User: Which surface of the ribonuclease P protein component, from Bacillota, does this nanobody cover, and how does it hold on at the outset? These are the two chains, each numbered sequentially from its first residue.
Target: MEECILERLASKEDFRRVYAGGNLKYGRYVVVTALPVDEEIVRVGFSVGRKVGNAVTRNRIKRRMREIVRGVSPELAPGYHIVIGAKRSSAAASFADLRADLLKAMQGLRCLPRMMNGGENA
Starting nanobody: EVQLVESGGGLVQPGGSLRLSCTASGMISSINYMGWYRQAPGNQRELAATINTVGNTIYADSVKGRFTISRDKNTVYLQMNSLKPEDTAVYYCHLLDFGDGLDFDDYWGQGTQVTVSS

The two are predicted to dock like this:
Amino acid sequence: MEECILERLASKEDFRRVYAGGNLKYGRYVVVTALPVDEEIVRVGFSVGRKVGNAVTRNRIKRRMREIVRGVSPELAPGYHIVIGAKRSSAAASFADLRADLLKAMQGLRCLPRMMNGGENA
Amino acid sequence: EVQLVESGGGLVQPGGSLRLSCTASGMISSINYMGWYRQAPGNQRELAATINTVGNTIYADSVKGRFTISRDKNTVYLQMNSLKPEDTAVYYCHLLDFGDGLDFDDYWGQGTQVTVSS
């Protein structure tokens, strides 16, 4: 049974566990922390703190990050608990720039395989 | 307000050793990472080593076996052995404070030059 199941990571203790044991990658707009776990489930949580902006801004950034992750969920490596944190700089990022930054960080952590570069070489 | 106090660094011959230290003061959560990122001229800042409050360590492949990060409360140490010219960089202390798990902050030191040259 090799199905990848994407679920939410929402509790303070789950975030704490990921931060305590996980590997991390620092992007321009995000900080991604990923903890390998011995199960088929991929769980993703989002951390968008008050330094990112007011509630409207924070909800917008959280929604964008959620959309990005859902868009690549079939490609996610199984068996990770992942926390995606938004840096203050994310408030000014375009959706395309935020997406590129987040995916690069996840690829660097090996929780997302390298994707085709639009069929073009680099 | 969090403050990072860095020390160490300097000029050393290839094969030599240096020890960096960094102390964080202020209101800091129970789970955080402290360590060093380094930046050589013309390059992006990259992780060298970091350690969290429960002892989990992360090293760049380029420093594994040569660098050892350790931690005593809010002070972290980076022991750098068998130094090579490619280790020449500015080393920035970095604190990633996860708060209560739903909010985080990061802080950077002013940087410490490490130069490995004959």

Advisor: It covers a patch made of helix, strand and loop. On the target's helices lie Lys12, Phe15, Arg16, Tyr19, Ala20 and Gly21; beside them come Gly22, Asn23, Leu24 and Tyr26, then Val31, Ser47, Gly49, Arg50 and Lys51, with Gly85, Ala86 and Lys87 at another edge. The patch is mixed: greasy and aromatic in places, with several positive charges and exposed backbone.

The binder's CDR1 places Ile31 against the target's Arg16 and Tyr19, while Tyr33 touches Leu24 and hydrogen-bonds to the backbone of Gly22. In CDR2, Asn52 and Asn56 also reach target backbone, and Val54 and Ile58 make nonpolar contacts. CDR3 does the most: Asp100 pairs with Lys12, Leu102 covers Lys12 and Phe15, Phe104 sits among Val31, Gly85, Ala86 and Lys87, and His94 and Asp106 meet Tyr26. All of this is computed, the structures and the changes in binding alike; none of it is measured.

User: Take Ile58Met + Gly101Ala first. One is in CDR2, the other in CDR3. How does the pair fare?

Advisor: It scores above the starting design, so both replacements carry forward into the working design. Met58 keeps Ile58's contacts with the target's Asn23 and Leu24. At 101, the binder's backbone still hydrogen-bonds to Tyr19, and the new methyl group also touches that tyrosine. The small added nonpolar contact may contribute, but the pair is scored together, so neither replacement earns the credit alone.

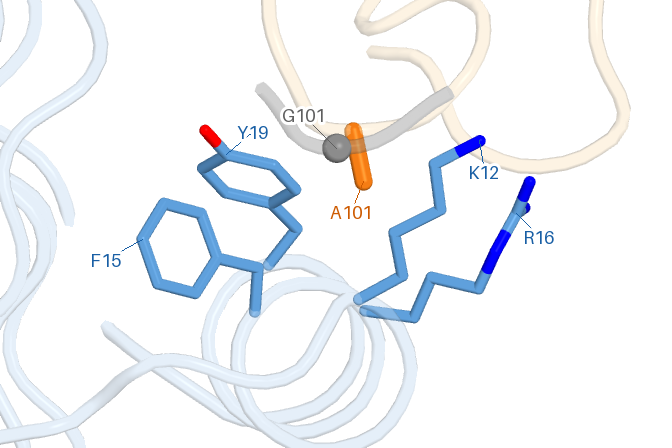
Close-up of Gly101Ala, with the old side chain gray, the new one orange and the target's Lys12, Phe15, Arg16 and Tyr19 blue. Only one of the repeated predictions is pictured each time, with dashes for its possible hydrogen bonds; the text follows the consensus of the predictions, so the two can differ.

User: Next is Ile31Thr + Met58Phe, which touches CDR1 and CDR2. What happens to the predicted binding?

Advisor: This variant scores far below the working design, which stays as it is. Before the change, Ile31 lies against the target's Arg16 and Tyr19, and Met58 against Asn23 and Leu24. Afterwards the model offers no placement reliable enough to read contacts from. Threonine is smaller and more polar than isoleucine, which may weaken the nonpolar contact, but Phe58 could equally be at fault.

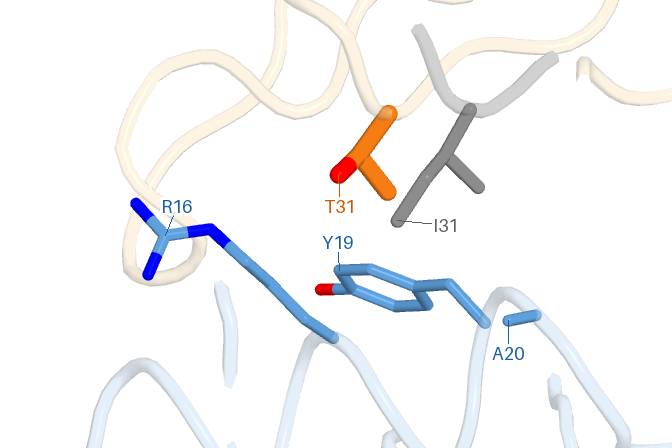
Close-up of Ile31Thr beside the target's Arg16, Tyr19 and Ala20.

User: Now His94Phe + Asp103Glu, both in CDR3. Does a longer acid at 103, with an aromatic ring at 94, do better or worse?

Advisor: Worse: the variant is inferior by the score. Phe94 loses His94's contact with the target's Tyr26. Asp103 starts out touching Gly49 and pairing with Lys51; Glu103 still touches Gly49 but pairs with Arg50 instead, and its backbone hydrogen-bonds to Ser47. Asp105 picks up the Lys51 pairing, and Tyr33 gains contacts with Tyr19. So several interactions are exchanged rather than simply lost, and the contacts don't settle which replacement costs more.

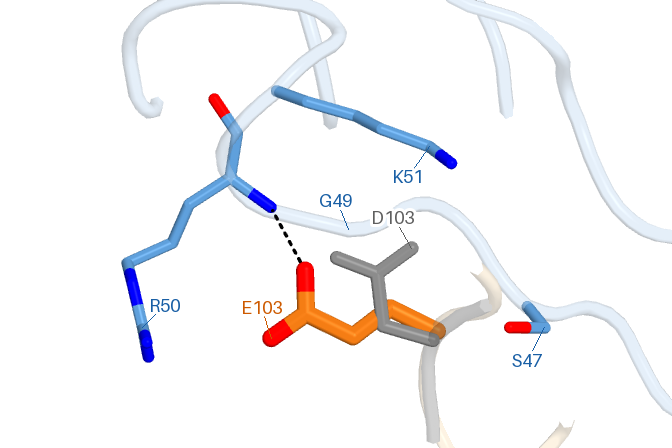
Close-up of Asp103Glu with the target's Ser47, Gly49, Arg50 and Lys51.

User: Consider Ser30Gly + Val54Met + Asn56Arg, one replacement in CDR1 and two in CDR2. What is the result?

Advisor: The trio is superior by the score, and all three replacements join the working design. The clearest gain in contacts is at 56: asparagine hydrogen-bonds to the backbone of the target's Ala20 and Gly21, whereas Arg56 does so to Gly21 and Gly22, lies against both, and adds a hydrogen bond to Asn23. Met54 keeps Val54's contact with Ala20, and Gly30 gives up only a marginal touch on Arg16. Arginine's longer, polar side chain plausibly suits this exposed backbone, though the trio doesn't isolate its effect.

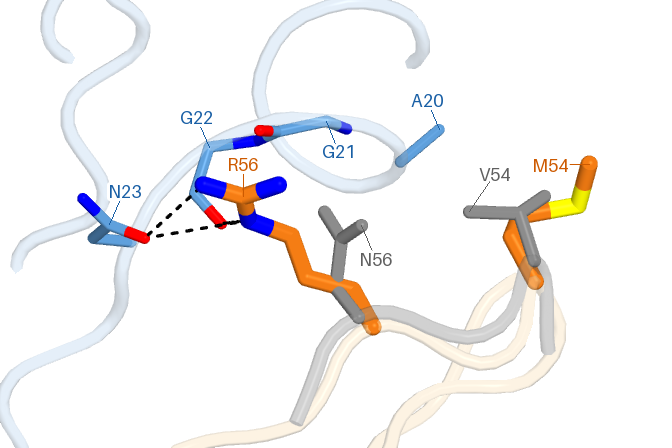
Close-up of Asn56Arg and Val54Met with the target's Ala20, Gly21, Gly22 and Asn23.

User: What about Asp100Glu alone? It keeps the negative charge in CDR3 and lengthens the side chain.

Advisor: It is expected to hurt badly, and the working design keeps Asp100. That aspartate forms a salt bridge with the target's Lys12, while Glu100 has only a marginal contact with it. Neighbouring Ala101 also loses its touch on Lys12 and its backbone hydrogen bond to Tyr19. Since the charge is unchanged, the extra length is the likely problem: this spot seems to need an acid of the right size.

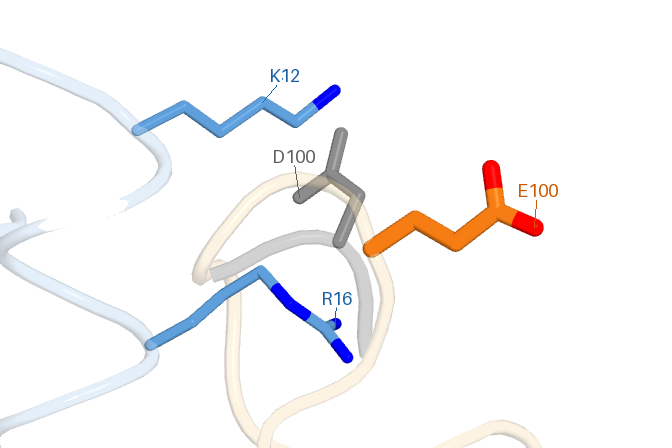
Close-up of Asp100Glu with the target's Lys12 and Arg16.

User: Next door, how does Ala101Leu do, replacing a small nonpolar side chain with a larger one?

Advisor: Ala101Leu scores below the working design and is not kept. Ala101 touches the target's Lys12, and its backbone hydrogen-bonds to Tyr19. Leu101 lies against Arg16 and Tyr19 instead, but that hydrogen bond disappears, and so does the salt bridge between the binder's Asp100 and Lys12. The likely reason is bulk: more nonpolar surface doesn't make up for the polar contacts lost around it.

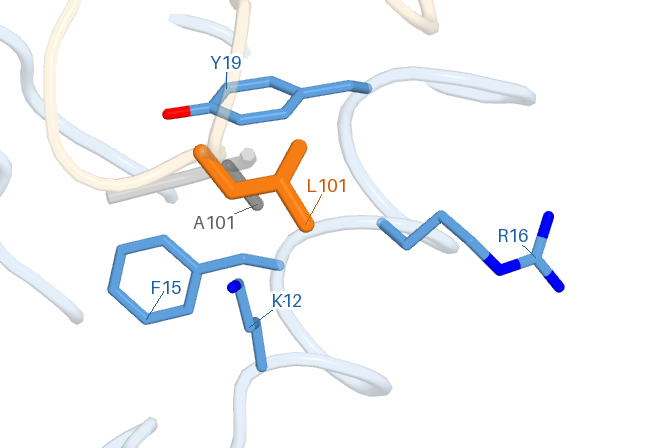
Close-up of Ala101Leu with the target's Lys12, Phe15, Arg16 and Tyr19.

User: Try Tyr33Lys + Arg56Tyr. This puts a positive charge in CDR1 and takes one out of CDR2. Which way does it go?

Advisor: Down, and by a large margin: the variant is far inferior by the score. Tyr33 had touched the target's Leu24 and hydrogen-bonded to the backbone of Tyr19 and Gly22, while Arg56 had reached Gly21, Gly22 and Asn23. The model no longer places the binder dependably, so no replacement contacts can be read. A charged lysine is probably a poor partner for Leu24, but the joint result can't apportion the loss.

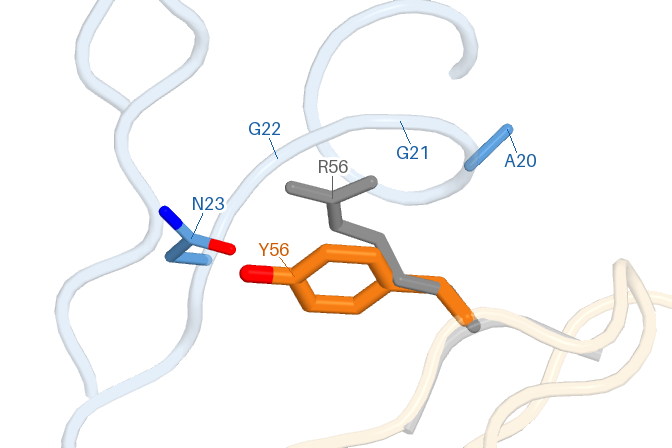
Close-up of Arg56Tyr, with the variant laid onto the earlier design's pose, beside the target's Ala20, Gly21, Gly22 and Asn23.

User: Then Met54Ile + Met58Ile + Ala101Gly. Two of these restore residues from the starting design. Does that matter?

Advisor: The variant scores far below the working design, so Met54, Met58 and Ala101 all remain. Those residues touch the target's Ala20, then Asn23 and Leu24, then Lys12, with Ala101's backbone also bonded to Tyr19. For the variant, the predicted pose is too uncertain to compare contact by contact. Ile58 and Gly101 are both tolerated in the starting design, so neither is ruled out in itself; why the combination falls so far is unexplained.

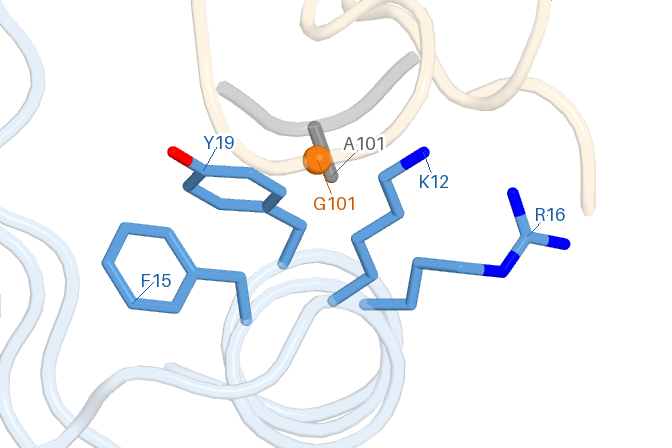
Close-up of Ala101Gly with the target's Lys12, Phe15, Arg16 and Tyr19.

User: Asp103Pro is a single replacement in CDR3. What does proline do there?

Advisor: It is expected to hurt badly, and the working design doesn't change. Asp103 here rests against the target's Gly49, and its side chain hydrogen-bonds to the backbone of Arg50. With Pro103 the model loses a trustworthy placement altogether. Proline has neither the charge nor the hydrogen-bonding side chain of aspartate, which probably matters beside a basic stretch of the target.

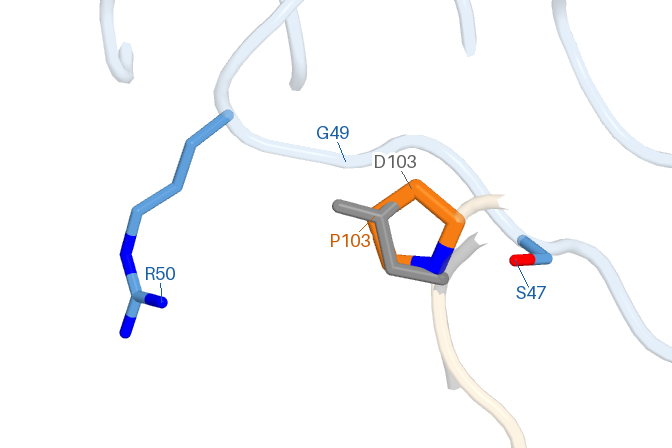
Close-up of Asp103Pro with the target's Ser47, Gly49 and Arg50.

User: Let's look at Met58Thr + His94Glu + Asp106Leu, spread over CDR2 and CDR3. How do they score together?

Advisor: Together they score below the working design. Thr58 has no lasting contact where Met58 had touched the target's Asn23 and Leu24. At the target's Tyr26 the two CDR3 changes pull in different directions: Glu94 keeps His94's contact and adds a hydrogen bond, while Leu106 keeps Asp106's contact but loses its hydrogen bond. The shorter, more polar threonine probably suits Leu24 less well, yet the share of each replacement remains unknown.

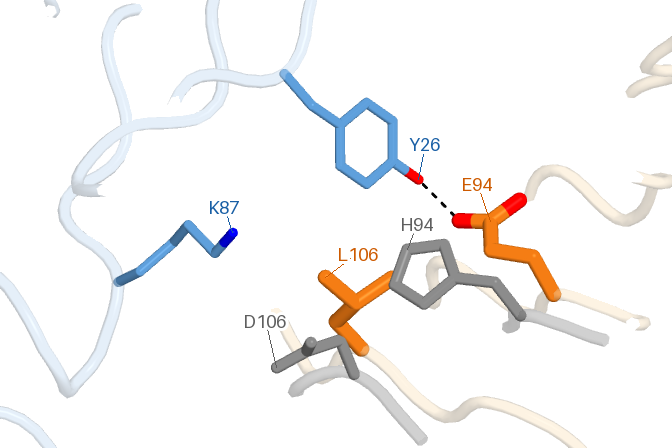
Close-up of Asp106Leu and His94Glu with the target's Tyr26 and Lys87.

User: Phe104Asp swaps an aromatic side chain in CDR3 for an acid. There are lysines nearby, so does the charge find a use?

Advisor: No, the predicted loss is large, and Phe104 stays. Its ring lies among the target's Val31, Gly85, Ala86 and Lys87. Asp104 leaves the model without a dependable pose, so there is no sign of a compensating salt bridge. The likely reason is polarity: a small charged group can't replace a large nonpolar one against Val31 and Ala86.

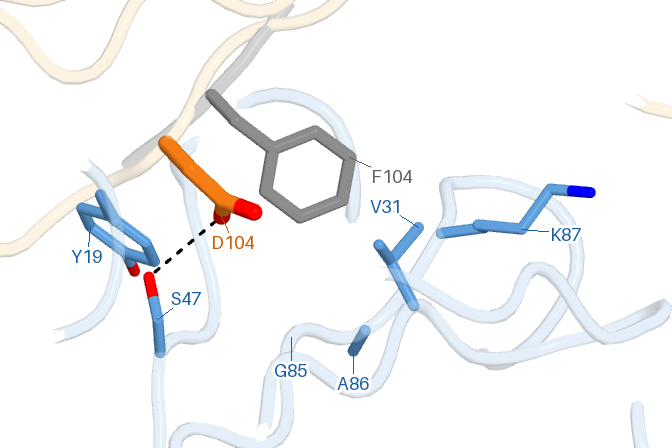
Close-up of Phe104Asp with the target's Tyr19, Val31, Ser47, Gly85, Ala86 and Lys87.

User: What follows from His94Asn + Leu102Phe + Asp106Pro, all in CDR3?

Advisor: The trio is inferior by the score, and none of it is adopted. Leu102 covers the target's Lys12 and Phe15, and its backbone hydrogen-bonds to Ser47; Phe102 keeps none of this and only grazes Gly49. Asn94 retains the contact with Tyr26 and adds a hydrogen bond, whereas Pro106 loses Asp106's hydrogen bond to the same residue. Ala101 also lets go of Lys12 and Tyr19. Phenylalanine's greater size may be what displaces the loop, but the three changes aren't separated.

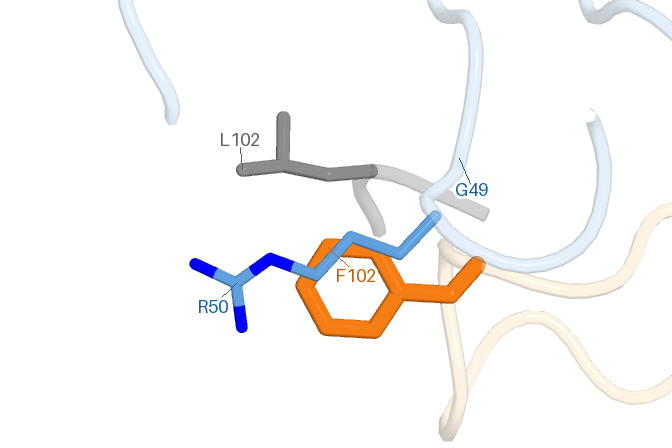
Close-up of Leu102Phe, with the old binder laid onto the new pose, beside the target's Gly49 and Arg50.

User: Now Tyr33Phe by itself, which removes just the hydroxyl group from that CDR1 ring. Is it missed?

Advisor: Apparently not: this variant scores far above the working design, and Phe33 carries forward. Tyr33 hydrogen-bonds to the backbone of the target's Tyr19 and Gly22 and touches Leu24; Phe33 keeps only the Leu24 contact. Counting interactions would therefore suggest the opposite result. One possible reading is that a fully nonpolar ring is more at ease beside leucine, but the listed contacts don't explain so large a gain.

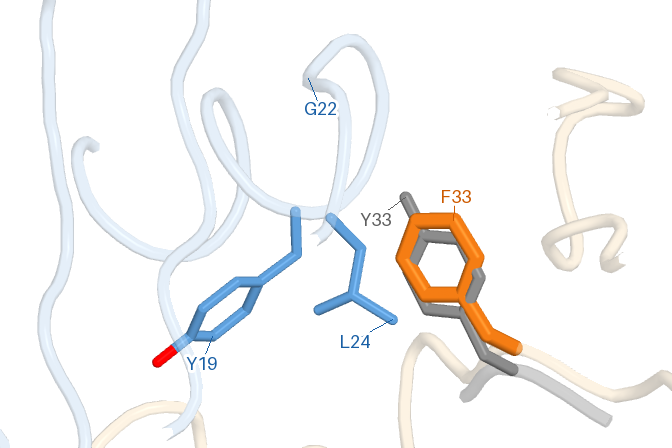
Close-up of Tyr33Phe with the target's Tyr19, Gly22 and Leu24.

User: With Phe33 in place, how does Arg56Asn + Phe104Trp + Asp106Glu compare?

Advisor: It scores far below the new working design. Asn56 still hydrogen-bonds to the backbone of the target's Gly21 but gives up Arg56's hydrogen bond to Asn23. Trp104 stays against Val31 and Ala86 and keeps its backbone hydrogen bond to Lys51, yet loses side-chain contact with Lys51, Gly85 and Lys87. Glu106 retains both of Asp106's interactions with Tyr26. Tryptophan may simply be too large for the space Phe104 fills, though Asn56 could also share the blame.

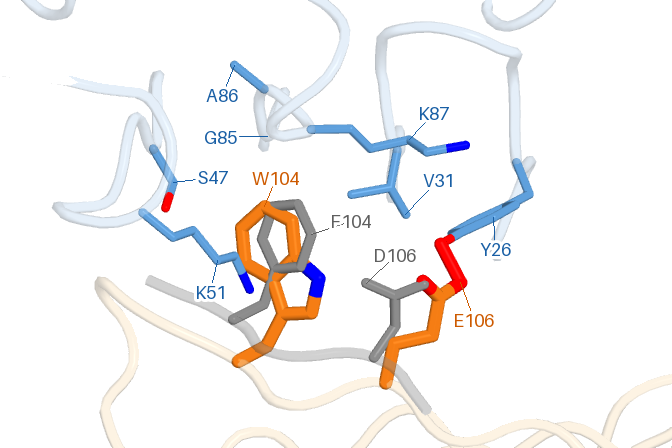
Close-up of Phe104Trp and Asp106Glu with the target's Tyr26, Val31, Ser47, Lys51, Gly85, Ala86 and Lys87.

User: And Phe33Leu + Arg56His + Phe104Asp, which alters all three CDRs?

Advisor: A large loss is predicted here too, and the working design stands. The residues replaced are Phe33, which touches the target's Leu24; Arg56, which reaches Gly21 and Asn23; and Phe104, which sits among Val31, Lys51, Gly85, Ala86 and Lys87. No credible pose remains to show what the new side chains do. Asp104 alone is already expected to be very harmful, so it probably accounts for much of this, leaving Leu33 and His56 unjudged.

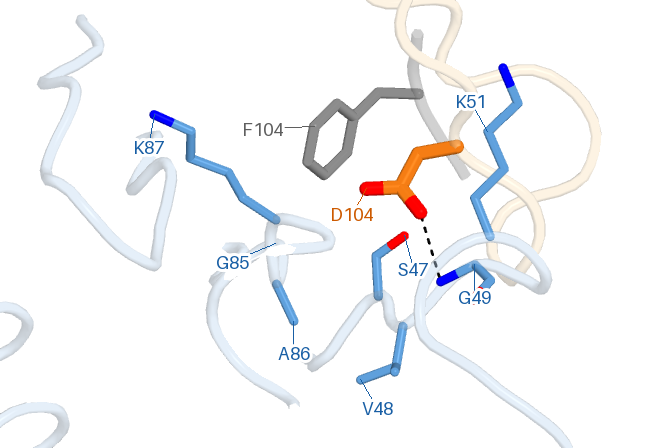
Close-up of Phe104Asp with the target's Ser47, Val48, Gly49, Lys51, Gly85, Ala86 and Lys87.

User: Leu102Val + Asp103Arg trims one CDR3 side chain and reverses the charge of the next. What is the outcome?

Advisor: The variant is far inferior by the score. Val102 keeps the backbone hydrogen bond to the target's Ser47 but loses Leu102's contacts with Lys12 and Phe15. Asp103 had paired with Lys51; Arg103 instead sits near the target's Arg50 and Arg58, where like charges meet. That repulsion is a likely cause, although the shorter valine may add to the loss.

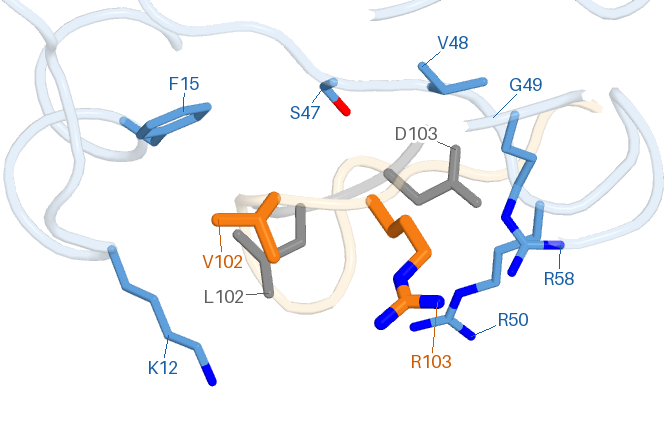
Close-up of Leu102Val and Asp103Arg with the target's Lys12, Phe15, Ser47, Val48, Gly49, Arg50 and Arg58.

User: Asp103Asn is gentler, being close in size but without the charge. Does it hold up?

Advisor: It doesn't; Asp103Asn is expected to hurt badly even on its own. Asn103 touches the target's Arg50 but loses Asp103's contact with Gly49 and its salt bridge with Lys51. The binder's Phe104 also loses its backbone hydrogen bond to Lys51. As the two side chains are so similar in size, the missing negative charge is the probable reason.

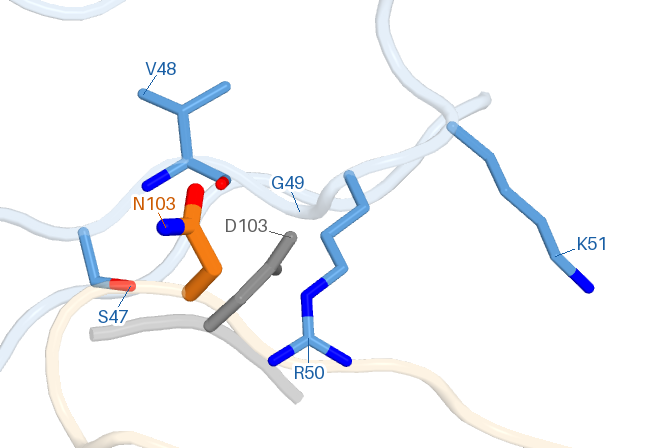
Close-up of Asp103Asn with the target's Ser47, Val48, Gly49, Arg50 and Lys51.

User: What about Leu96Val + Leu102Asp? The second puts another acid close to the target's Lys12.

Advisor: The pair scores far below the working design, even though Asp102 does form a salt bridge with Lys12 and keeps the backbone hydrogen bond to Ser47. What goes is Leu102's nonpolar contact with Lys12 and Phe15. Val96 moves from the target's Leu24 to Tyr26, while the binder's Phe98 picks up Leu24. An acid is probably a poor match for Phe15, but Val96 may contribute too.

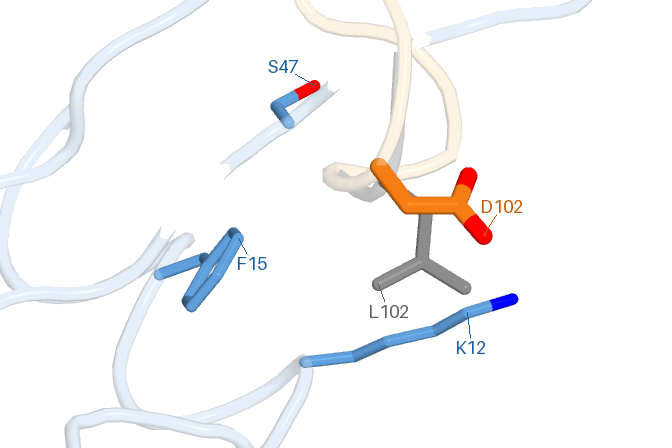
Close-up of Leu102Asp with the target's Lys12, Phe15 and Ser47.

User: Which design is best overall, and what does this target want from a binder?

Advisor: The best is the working design as it stands after Tyr33Phe. It differs from the start by Ser30Gly, Tyr33Phe, Val54Met, Asn56Arg, Ile58Met and Gly101Ala, and is predicted to bind far better than the start.
Final nanobody: EVQLVESGGGLVQPGGSLRLSCTASGMISGINFMGWYRQAPGNQRELAATINTMGRTMYADSVKGRFTISRDKNTVYLQMNSLKPEDTAVYYCHLLDFGDALDFDDYWGQGTQVTVSS

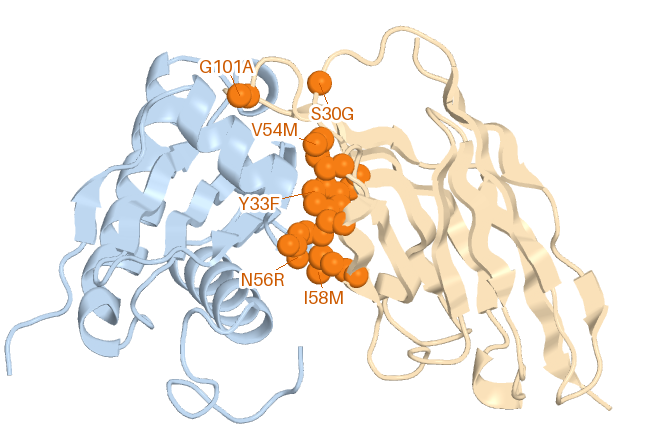
The whole final complex, with the target pale blue, the binder pale orange and the side chains that differ from the start shown as orange spheres.

The predictions favor a CDR3 that combines well-placed acids with nonpolar side chains. Position 100 wants aspartate against the target's Lys12; glutamate alone is predicted to be much worse. Position 103 also wants aspartate, near Gly49, Arg50 and Lys51: asparagine and proline each fail alone by the score, while glutamate and arginine score poorly only in company. Position 104 wants phenylalanine among Val31, Gly85 and Ala86. Aspartate there is predicted to be very costly, and tryptophan is doubtful.

Between the acids, position 101 favors something small: alanine sits in the best design, and leucine is worse by the score. Leucine at 102 suits Lys12 and Phe15, though phenylalanine, valine and aspartate were all tried alongside other changes. Histidine at 94 and Asp106 serve Tyr26 in the best design, but the evidence against their alternatives is likewise mixed.

In CDR1, phenylalanine at 33 beside Leu24 has the strongest support, as a single replacement with a large predicted gain. In CDR2, methionine at 54 and 58 and arginine at 56 belong to combinations that score well, so their separate worth is open.

The things to avoid are lost or reversed charge at 103, a longer acid at 100, bulk at 101 and an acid at 104. A new hydrogen bond or salt bridge is no guarantee either: several variants gain one and still score lower.